# Changing a minibinder against an ATP-dependent DNA ligase

The target is an ATP-dependent DNA ligase from Actinosynnema sp. ALI-1.44, possibly just one domain of it.

Target sequence: MVHSRTVDHPAFVLHDHRKPRPHFDLRLEENGVLRSWAVPRGLPQAGENRLAVPVPDHDLDHLTYEDADKSIADIGWWEEHDRTARRILFTLHGRQGAVRYALIHTDPDWLLRRTKEQP

Starting binder sequence: MKKVKKINFMKDEEENIVILKIIYDDGEIYLAAYDIDEDKINLEKPELPGISAEELKKLAKAFLQ

The two are predicted to dock like this:
Amino acid sequence: MVHSRTVDHPAFVLHDHRKPRPHFDLRLEENGVLRSWAVPRGLPQAGENRLAVPVPDHDLDHLTYEDADKSIADIGWWEEHDRTARRILFTLHGRQGAVRYALIHTDPDWLLRRTKEQP
Amino acid sequence: MKKVKKINFMKDEEENIVILKIIYDDGEIYLAAYDIDEDKINLEKPELPGISAEELKKLAKAFLQ
Repeated sequence: MVHSRTVDHPAFVLHDHRKPRPHFDLRLEENGVLRSWAVPRGLPQAGENRLAVPVPDHDLDHLTYEDADKSIADIGWWEEHDRTARRILFTLHGRQGAVRYALIHTDPDWLLRRTKEQP
Repeated sequence: MKKVKKINFMKDEEENIVILKIIYDDGEIYLAAYDIDEDKINLEKPELPGISAEELKKLAKAFLQ
């Protein structure tokens, strides 16, 4: 089945992945797939900046996927506030509430930071 | 004996930061961000081999000149 329309509340998942070494994967539903970044040290707290390494897209079935080495650390929906080729400003609405982030393209990788201004 | 091989610098105008990509000779990469408004450097890891936060801050400020 091919999805061809915008989703009002696109999903996100943060996977805690233990192989080959412990890291996190942030996945954002967009255009019918899960656009994904590996975030080795996990989502940033206030004042922190994290390496985010783009990885291949996953299909939507991966939103709820778990196994012995991969579990859901957070899940919910996300909303975009601004987008350019080099950055995405967005809010994750997860289990513990809403947090706003910026993903900034640093070629070839990205920087993920929690914005100073929160909603 | 892990050594810094290269540091790449990039200014992000919207966040008003200098992003530092610290590349080691074993291929590991760590990020730091110098916050221009606050005059602070934030490291991805509390301690980076072979280079101090103060050294990185000086380099970021030099990049801006």

Every structure and binding outcome here is a computed prediction, not a measurement.

## Trial 1

Does K45Q leave binding unchanged?

Prediction: No, binding goes up.

At binder loop position 45, both lysine and glutamine only graze target Arg41. The gains come elsewhere: binder Glu28 forms a salt bridge with Arg41, Tyr30 rests against that arginine, and Ile29 meets target Leu51. Removing a positive charge near Arg41 may let the binder settle closer. The change is kept.

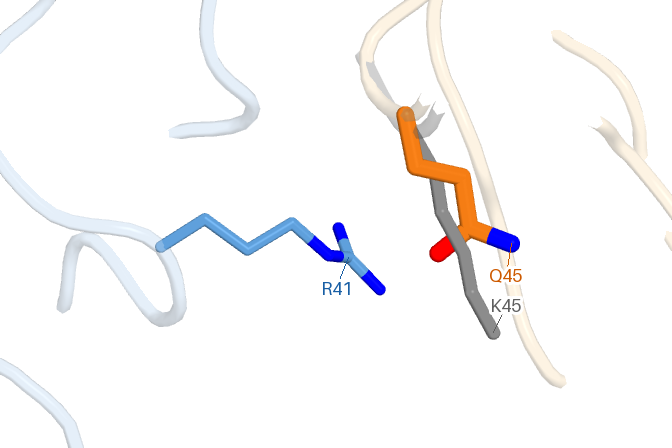
K45Q beside target Arg41, with the old side chain gray, the new one orange and target residues blue. Here and below, any dashes link polar atoms that lie close in one sampled model; some don't hold up in repeat predictions, and the text doesn't count them.

## Trial 2

How would you characterise the binding outcome of E15K+I29M+N42D+E44D?

Prediction: Severely impaired binding.

Beforehand, the binder's loop residue Glu15 pairs with target Arg87 and Arg113, and its loop residue Glu44 with target Arg41. On the binder's strands, Ile29 touches target Leu51 and Asn42 hydrogen-bonds to the target backbone at Gly47. The variant has no reliable pose. A lysine facing arginines could be repelled, but no single change can be blamed. The set is dropped.

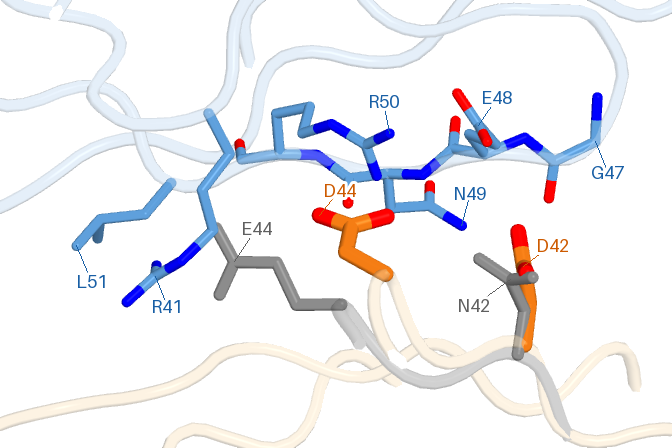
E44D and N42D laid onto the earlier design's pose, near target Arg41 and Gly47 to Leu51.

## Trial 3

Would K21R hurt the binder's grip on the target?

Prediction: No, it would improve it.

Lys21, on the binder's second strand, hydrogen-bonds to the target backbone at Thr106 and Asp107. Arginine instead forms a salt bridge with target Asp109, which its longer reach and broad charged tip probably suit. Binder Leu31 also gains contact with target Arg50. Arg21 is carried forward.

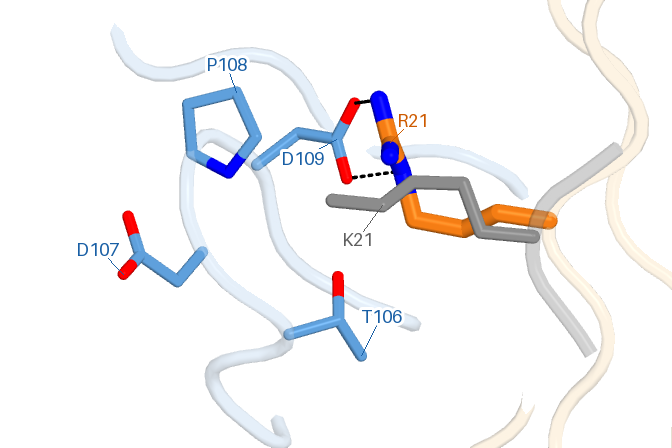
K21R beside target Thr106, Asp107, Pro108 and Asp109.

## Trial 4

What happens to affinity with D12F+E15I+I17L+E44P?

Prediction: Affinity falls steeply.

The binder's strand residues Asp12 and Ile17 lie against target Ile104 and Arg113, respectively, while its loop glutamates 15 and 44 pair with target arginines. The variant cannot be placed with confidence. Losing three acids against an arginine-rich surface is a plausible cause, and proline also lacks a backbone hydrogen-bond donor. None of the changes is kept.

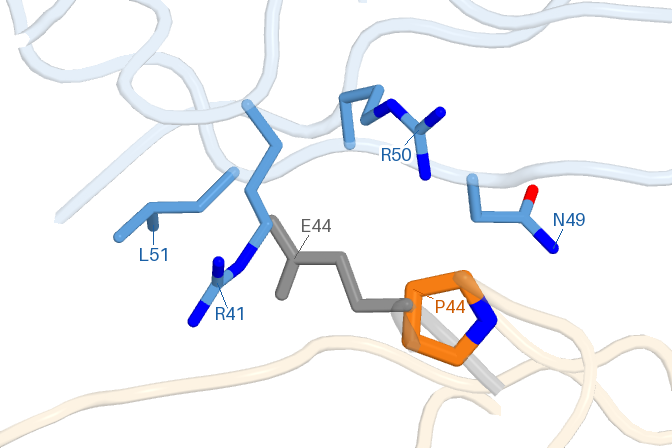
E44P near target Arg41, Asn49, Arg50 and Leu51.

## Trial 5

Is E44D worse at binding than the best design so far?

Prediction: No, it is far better.

Binder Glu44 forms a salt bridge with target Arg41 and hydrogen-bonds to the backbone of target Leu51. The shorter aspartate pairs with target Arg50 instead, touches Glu48 and bonds to the backbone of Asn49. Elsewhere, binder Asp37 gains a salt bridge with target Lys116, while binder Glu28 loses its bridge to Arg41.

Either acid complements the arginines here, and these exchanges do not clearly explain so large a gain. The change is kept, and its appearance in trial 2 shows that a losing set can conceal a useful change.

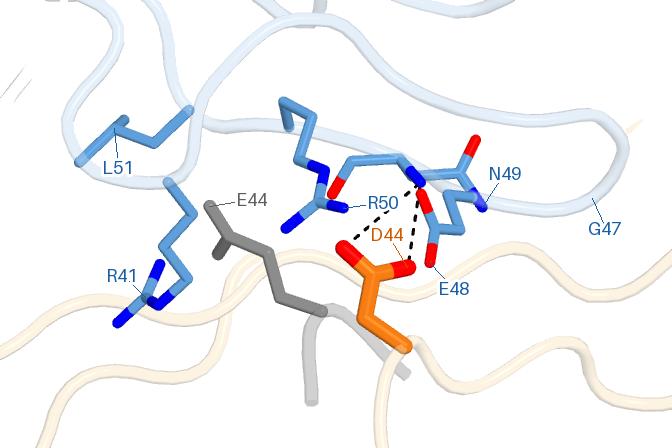
E44D with target Arg41 and Gly47 to Leu51.

## Trial 6

Up, down or flat: how does L31M+A33S+N42Y+P46R affect binding?

Prediction: Up.

On the binder's third strand, Met31 keeps leucine's contacts with target Leu51 and Leu111, and trades Asn49 for Arg50 and Thr106. Ser33 hydrogen-bonds to target Asn49, which alanine only brushed. On the fourth strand, Tyr42 rests on target Gly47, which asparagine hardly reached. Loop position 46 makes no lasting contact before or after.

Binder Glu14 also gains a hydrogen bond to target Thr84, while binder Asp12 loses its hold on Arg87 and Ile104. A closer fit along the strands may explain the gain, but credit belongs to the set, and all four changes are carried forward.

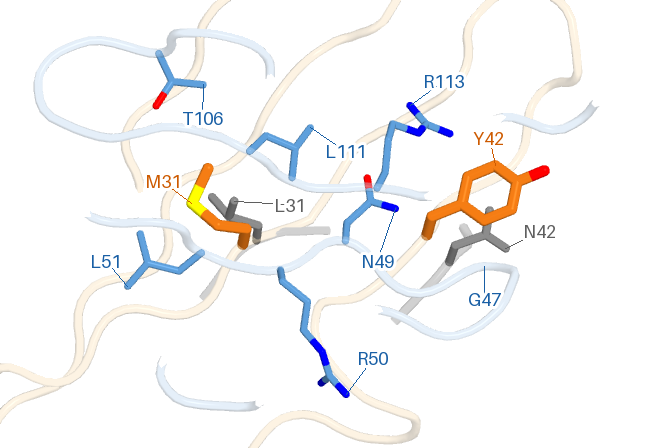
L31M and N42Y among target Gly47, Asn49, Arg50, Leu51, Thr106 and Leu111.

## Trial 7

Does M10H leave binding unchanged?

Prediction: Yes, essentially unchanged.

Met10, on the binder's first strand, leans on target Thr106. Histidine preserves that contact and adds a hydrogen bond to target Arg86. The bond may merely replace one with water, bringing little net benefit. Met10 stays.

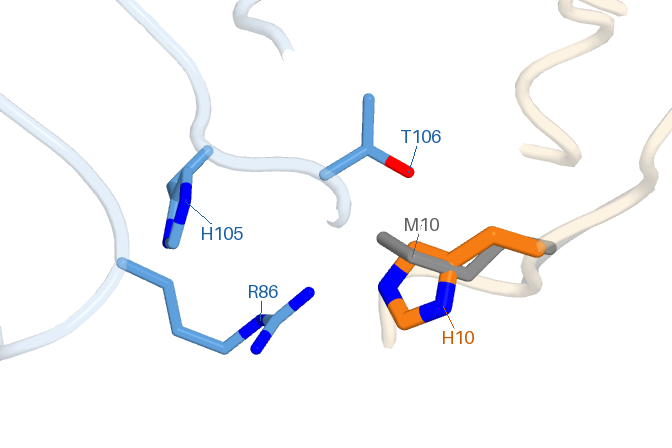
M10H near target Arg86, His105 and Thr106.

## Trial 8

How would you characterise the binding outcome of M31Q?

Prediction: Impaired binding.

Binder Met31 nestles among target Arg50, Leu51, Thr106 and Leu111. Glutamine still touches Leu51 and hydrogen-bonds to Thr106 and the backbone of Trp110. However, target Leu111 loses contact with binder positions 31 and 19, and binder Asp44 loses its bridge to Arg50. Polar bonds seem a poor substitute for nonpolar packing between these leucines. Met31 stays.

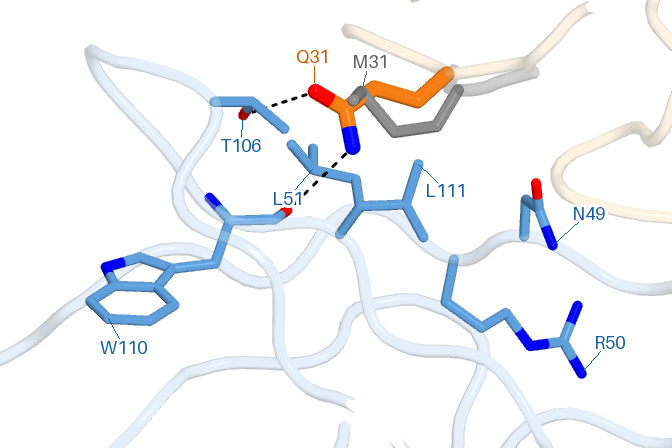
M31Q among target Leu51, Thr106, Trp110 and Leu111.

## Trial 9

Would A32I hurt the binder's grip on the target?

Prediction: Yes, it would greatly weaken binding.

Position 32, on the binder's third strand, only skims target Asn49 as either residue. Binder contacts shift elsewhere: Glu14 leaves target Thr84 for Arg87, and Ile17 meets target Arg113. Because side chains alternate along a strand, position 32 probably faces the binder's interior, where extra bulk could distort the fold. The contacts alone do not explain the loss. Ala32 stays.

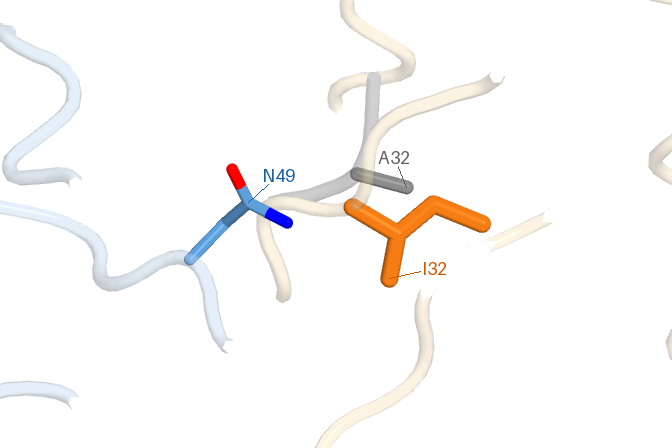
A32I near target Asn49.

## Trial 10

What happens to affinity with I19M+Y30E+S33H+Y42Q?

Prediction: Affinity falls sharply.

All four binder positions lie on strands and touch the target. Ile19 meets Thr106 and Leu111, Tyr30 lies against Arg41, Ser33 bonds to Asn49, and Tyr42 covers Gly47. No dependable pose emerges for the variant. Removing both aromatic rings while enlarging position 33 may spoil the fit, though the effects cannot be separated. The set is dropped.

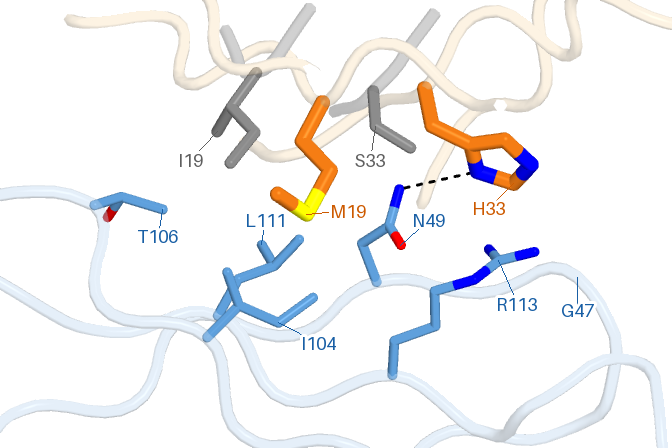
S33H and I19M near target Asn49, Thr106, Leu111 and Arg113.

## Trial 11

Is M10S+I29K+E38W+L43T worse at binding than the best design so far?

Prediction: Yes, far worse.

In the binder, Ser10 loses methionine's contact with target Thr106, and Trp38, in a loop, loses glutamate's salt bridge with target Lys116. Thr43, on the fourth strand, preserves leucine's backbone bond to target Asn49. Lys29 keeps isoleucine's contacts and pairs with target Asp109, but binder Arg21 loses that partner. The new salt bridge thus appears to displace an existing one, leaving the other losses uncompensated. Nothing is kept.

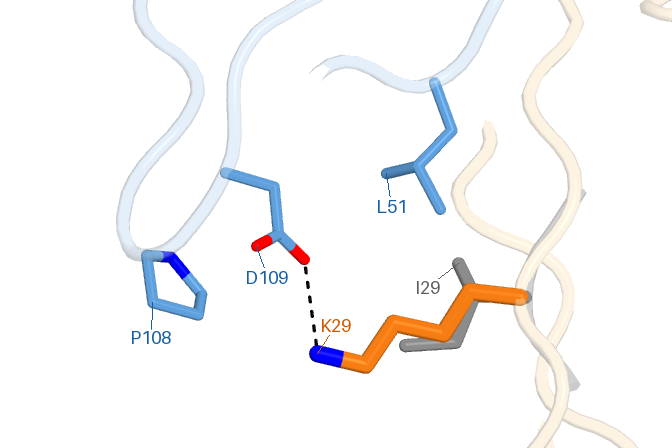
I29K near target Leu51, Pro108 and Asp109.

## Trial 12

Up, down or flat: how does I19H+I29N+M31Y+Y42S affect binding?

Prediction: Down, by a wide margin.

The binder's strand residues Ile19, Ile29 and Met31 together cover target Leu51 and Leu111, while Tyr42 rests on target Gly47. The variant yields no trustworthy pose. Polar groups and a rigid ring probably fit this nonpolar patch badly, although no change is isolated. The set is dropped.

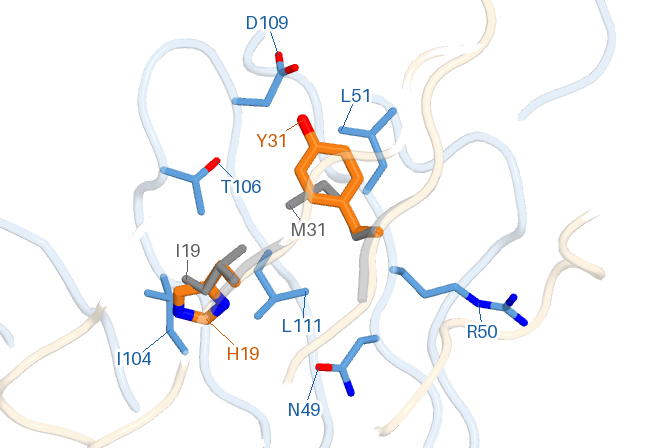
M31Y and I19H laid onto the earlier design's pose, near target Leu51, Thr106 and Leu111.

## Trial 13

Does S33D leave binding unchanged?

Prediction: No, binding goes down substantially.

Aspartate retains binder Ser33's hydrogen bond to target Asn49 and adds a salt bridge with target Arg113. Yet binder Asp44 loses contact with Asn49 and its bond to the Leu51 backbone, and binder Glu15 leaves target Ile104. Burying a charge here may cost more than the bridge returns, or may shift the binder. Ser33 stays.

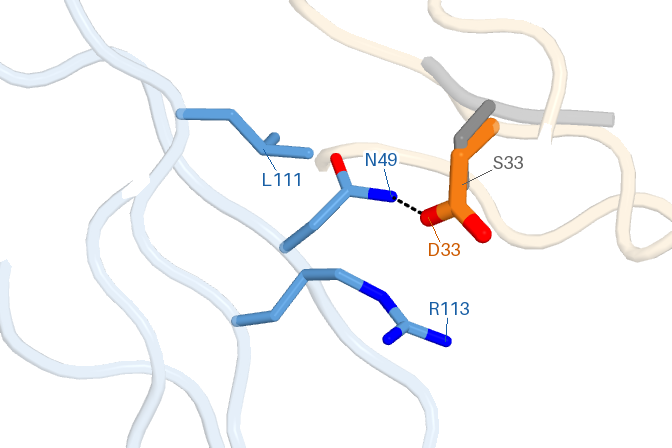
S33D with target Asn49, Leu111 and Arg113.

## Trial 14

How would you characterise the binding outcome of D44E?

Prediction: Roughly unchanged binding.

By now, binder Asp44 pairs with both Arg41 and Arg50 of the target. Glutamate gives up the Arg50 bridge, but touches target Leu51 and adds a backbone bond to Asn49, which may compensate. The large advantage predicted for aspartate in trial 5 therefore seems to depend on the surrounding design. Asp44 stays.

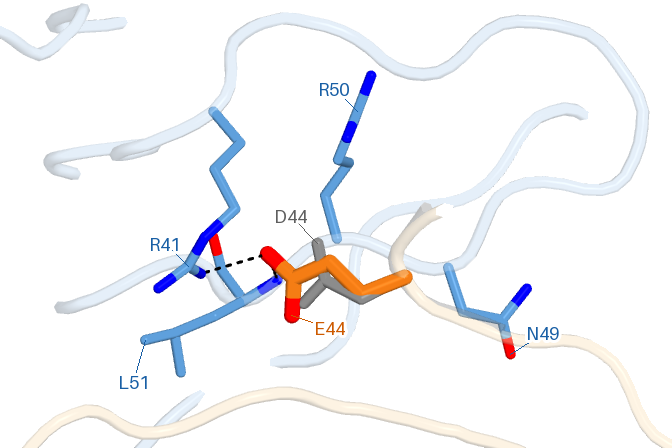
D44E with target Arg41, Asn49, Arg50 and Leu51.

## Trial 15

Would R21K+E38D+Y42N+Q45T hurt the binder's grip on the target?

Prediction: Yes, it would weaken binding considerably.

Binder Lys21 hydrogen-bonds to target Thr106, giving up arginine's contacts with Pro108 and Asp109. Binder Asp38 still pairs with target Lys116, Asn42 still touches target Gly47 and adds a backbone bond to Asn49, and position 45 remains peripheral. Binder Asp44 also loosens from target Arg50 and Leu51. Losing Arg21 plausibly contributes, given trial 3, but may not explain the whole drop. The set is dropped.

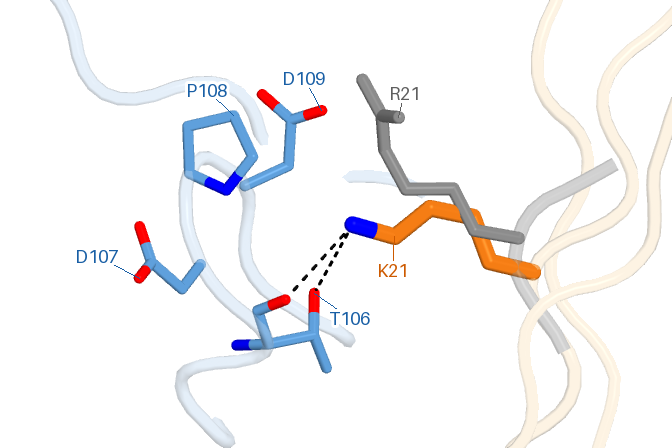
R21K beside target Thr106, Asp107, Pro108 and Asp109.

## Trial 16

What happens to affinity with I17Y+I19T+I29M+E38N?

Prediction: Affinity falls a long way.

On the binder's second strand, Ile17 sits at the fringe of target Ile104, Leu111 and Arg113, and Ile19 lies against Thr106 and Leu111. Binder Ile29 meets target Leu51, and Glu38 pairs with target Lys116. The variant's placement is too uncertain to read contacts from. Reshaping the nonpolar face while removing a charge partner could account for this. Nothing is kept.

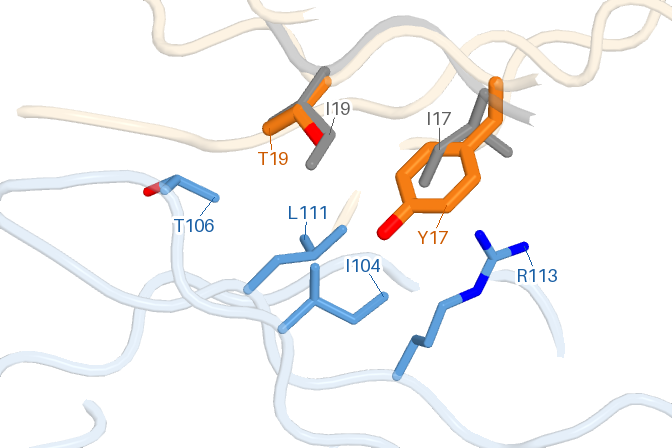
I17Y and I19T laid onto the earlier design's pose, near target Ile104, Thr106, Leu111 and Arg113.

## Trial 17

Is E13D+E14Q+E28Q+A32D worse at binding than the best design so far?

Prediction: Yes, much worse.

In a binder loop, position 13 stays clear of the target, while Gln14 hydrogen-bonds to target Arg87 in place of glutamate's partner, Thr84. Binder Glu15 stops resting against target Arg87 and Ile104. Positions 28 and 32, on the binder's third strand, hardly touch the target before or after. A charge at the probably inward-facing position 32 could disturb the fold, but this set cannot establish that. It is dropped.

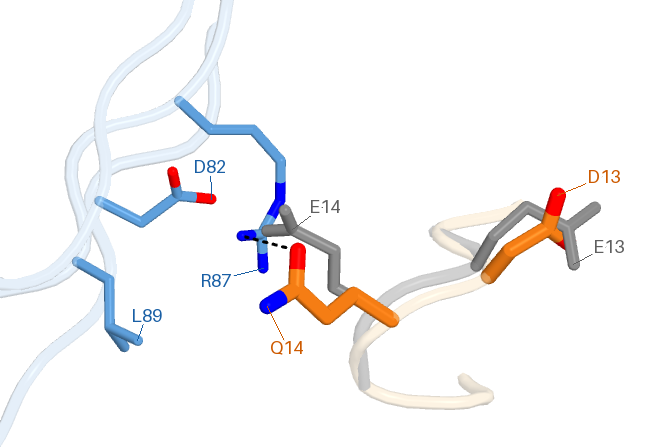
E14Q and E13D, with the old binder laid onto the new pose, near target Asp82, Arg87 and Leu89.

## Trial 18

Up, down or flat: how does L43V affect binding?

Prediction: Down.

Binder Leu43, on the fourth strand, makes a backbone-to-backbone hydrogen bond with target Asn49. With valine that bond disappears, and neighbouring Asp44 loses its packing against target Arg50 and its bond to the Leu51 backbone. Leucine may help position this stretch, though the similarly shaped threonine kept the Asn49 bond in trial 11, so size and branching alone do not explain the loss. Leu43 stays.

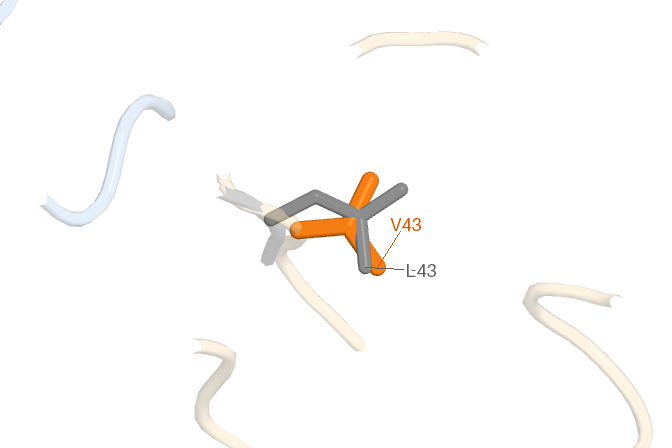
L43V, with no target residue close enough to be drawn.

## The best design

The design from trial 6 is the overall best, carrying K21R+L31M+A33S+N42Y+E44D+K45Q+P46R. It has a confidently modelled interface and is predicted to bind far better than the starting design.

Final binder sequence: MKKVKKINFMKDEEENIVILRIIYDDGEIYMASYDIDEDKIYLDQRELPGISAEELKKLAKAFLQ

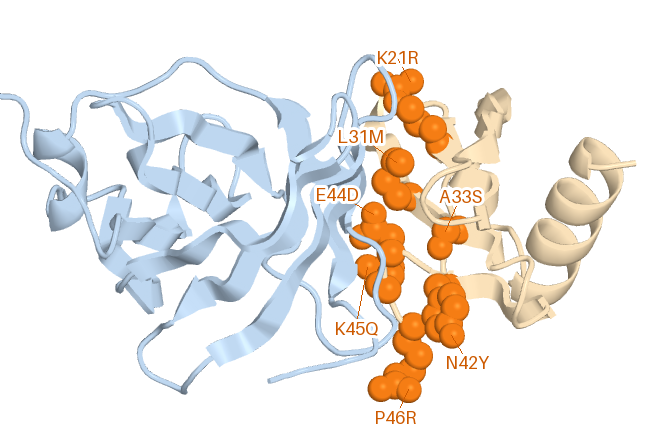
The whole final complex, with the target pale blue, the binder pale orange and the side chains that differ from the start as orange spheres.

## What this target wants from a binder

The predictions favor a nonpolar centre, with binder Ile19, Ile29 and Met31 covering target Leu51, Thr106 and Leu111. Beside it, they favor a small, uncharged residue at binder position 33 facing target Asn49, alanine at 32, and leucine at 43, whose backbone bonds to Asn49.

Around that centre, they favor complementary charges: an acid at binder position 44 for target Arg41 and Arg50, arginine at 21 for target Asp109, and neutral glutamine over lysine at 45. Binder Glu14, Glu15 and Glu38 meet target Thr84, Arg87 and Lys116, respectively, while binder Tyr30 and Tyr42 cover target Arg41 and Gly47, though none of these was changed alone. Position 10 accepts methionine or histidine.

The predictions disfavor glutamine at binder position 31, bulk at 32, aspartate at 33 and valine at 43. They also discourage adding a hydrogen bond or salt bridge at the expense of existing packing and backbone bonds.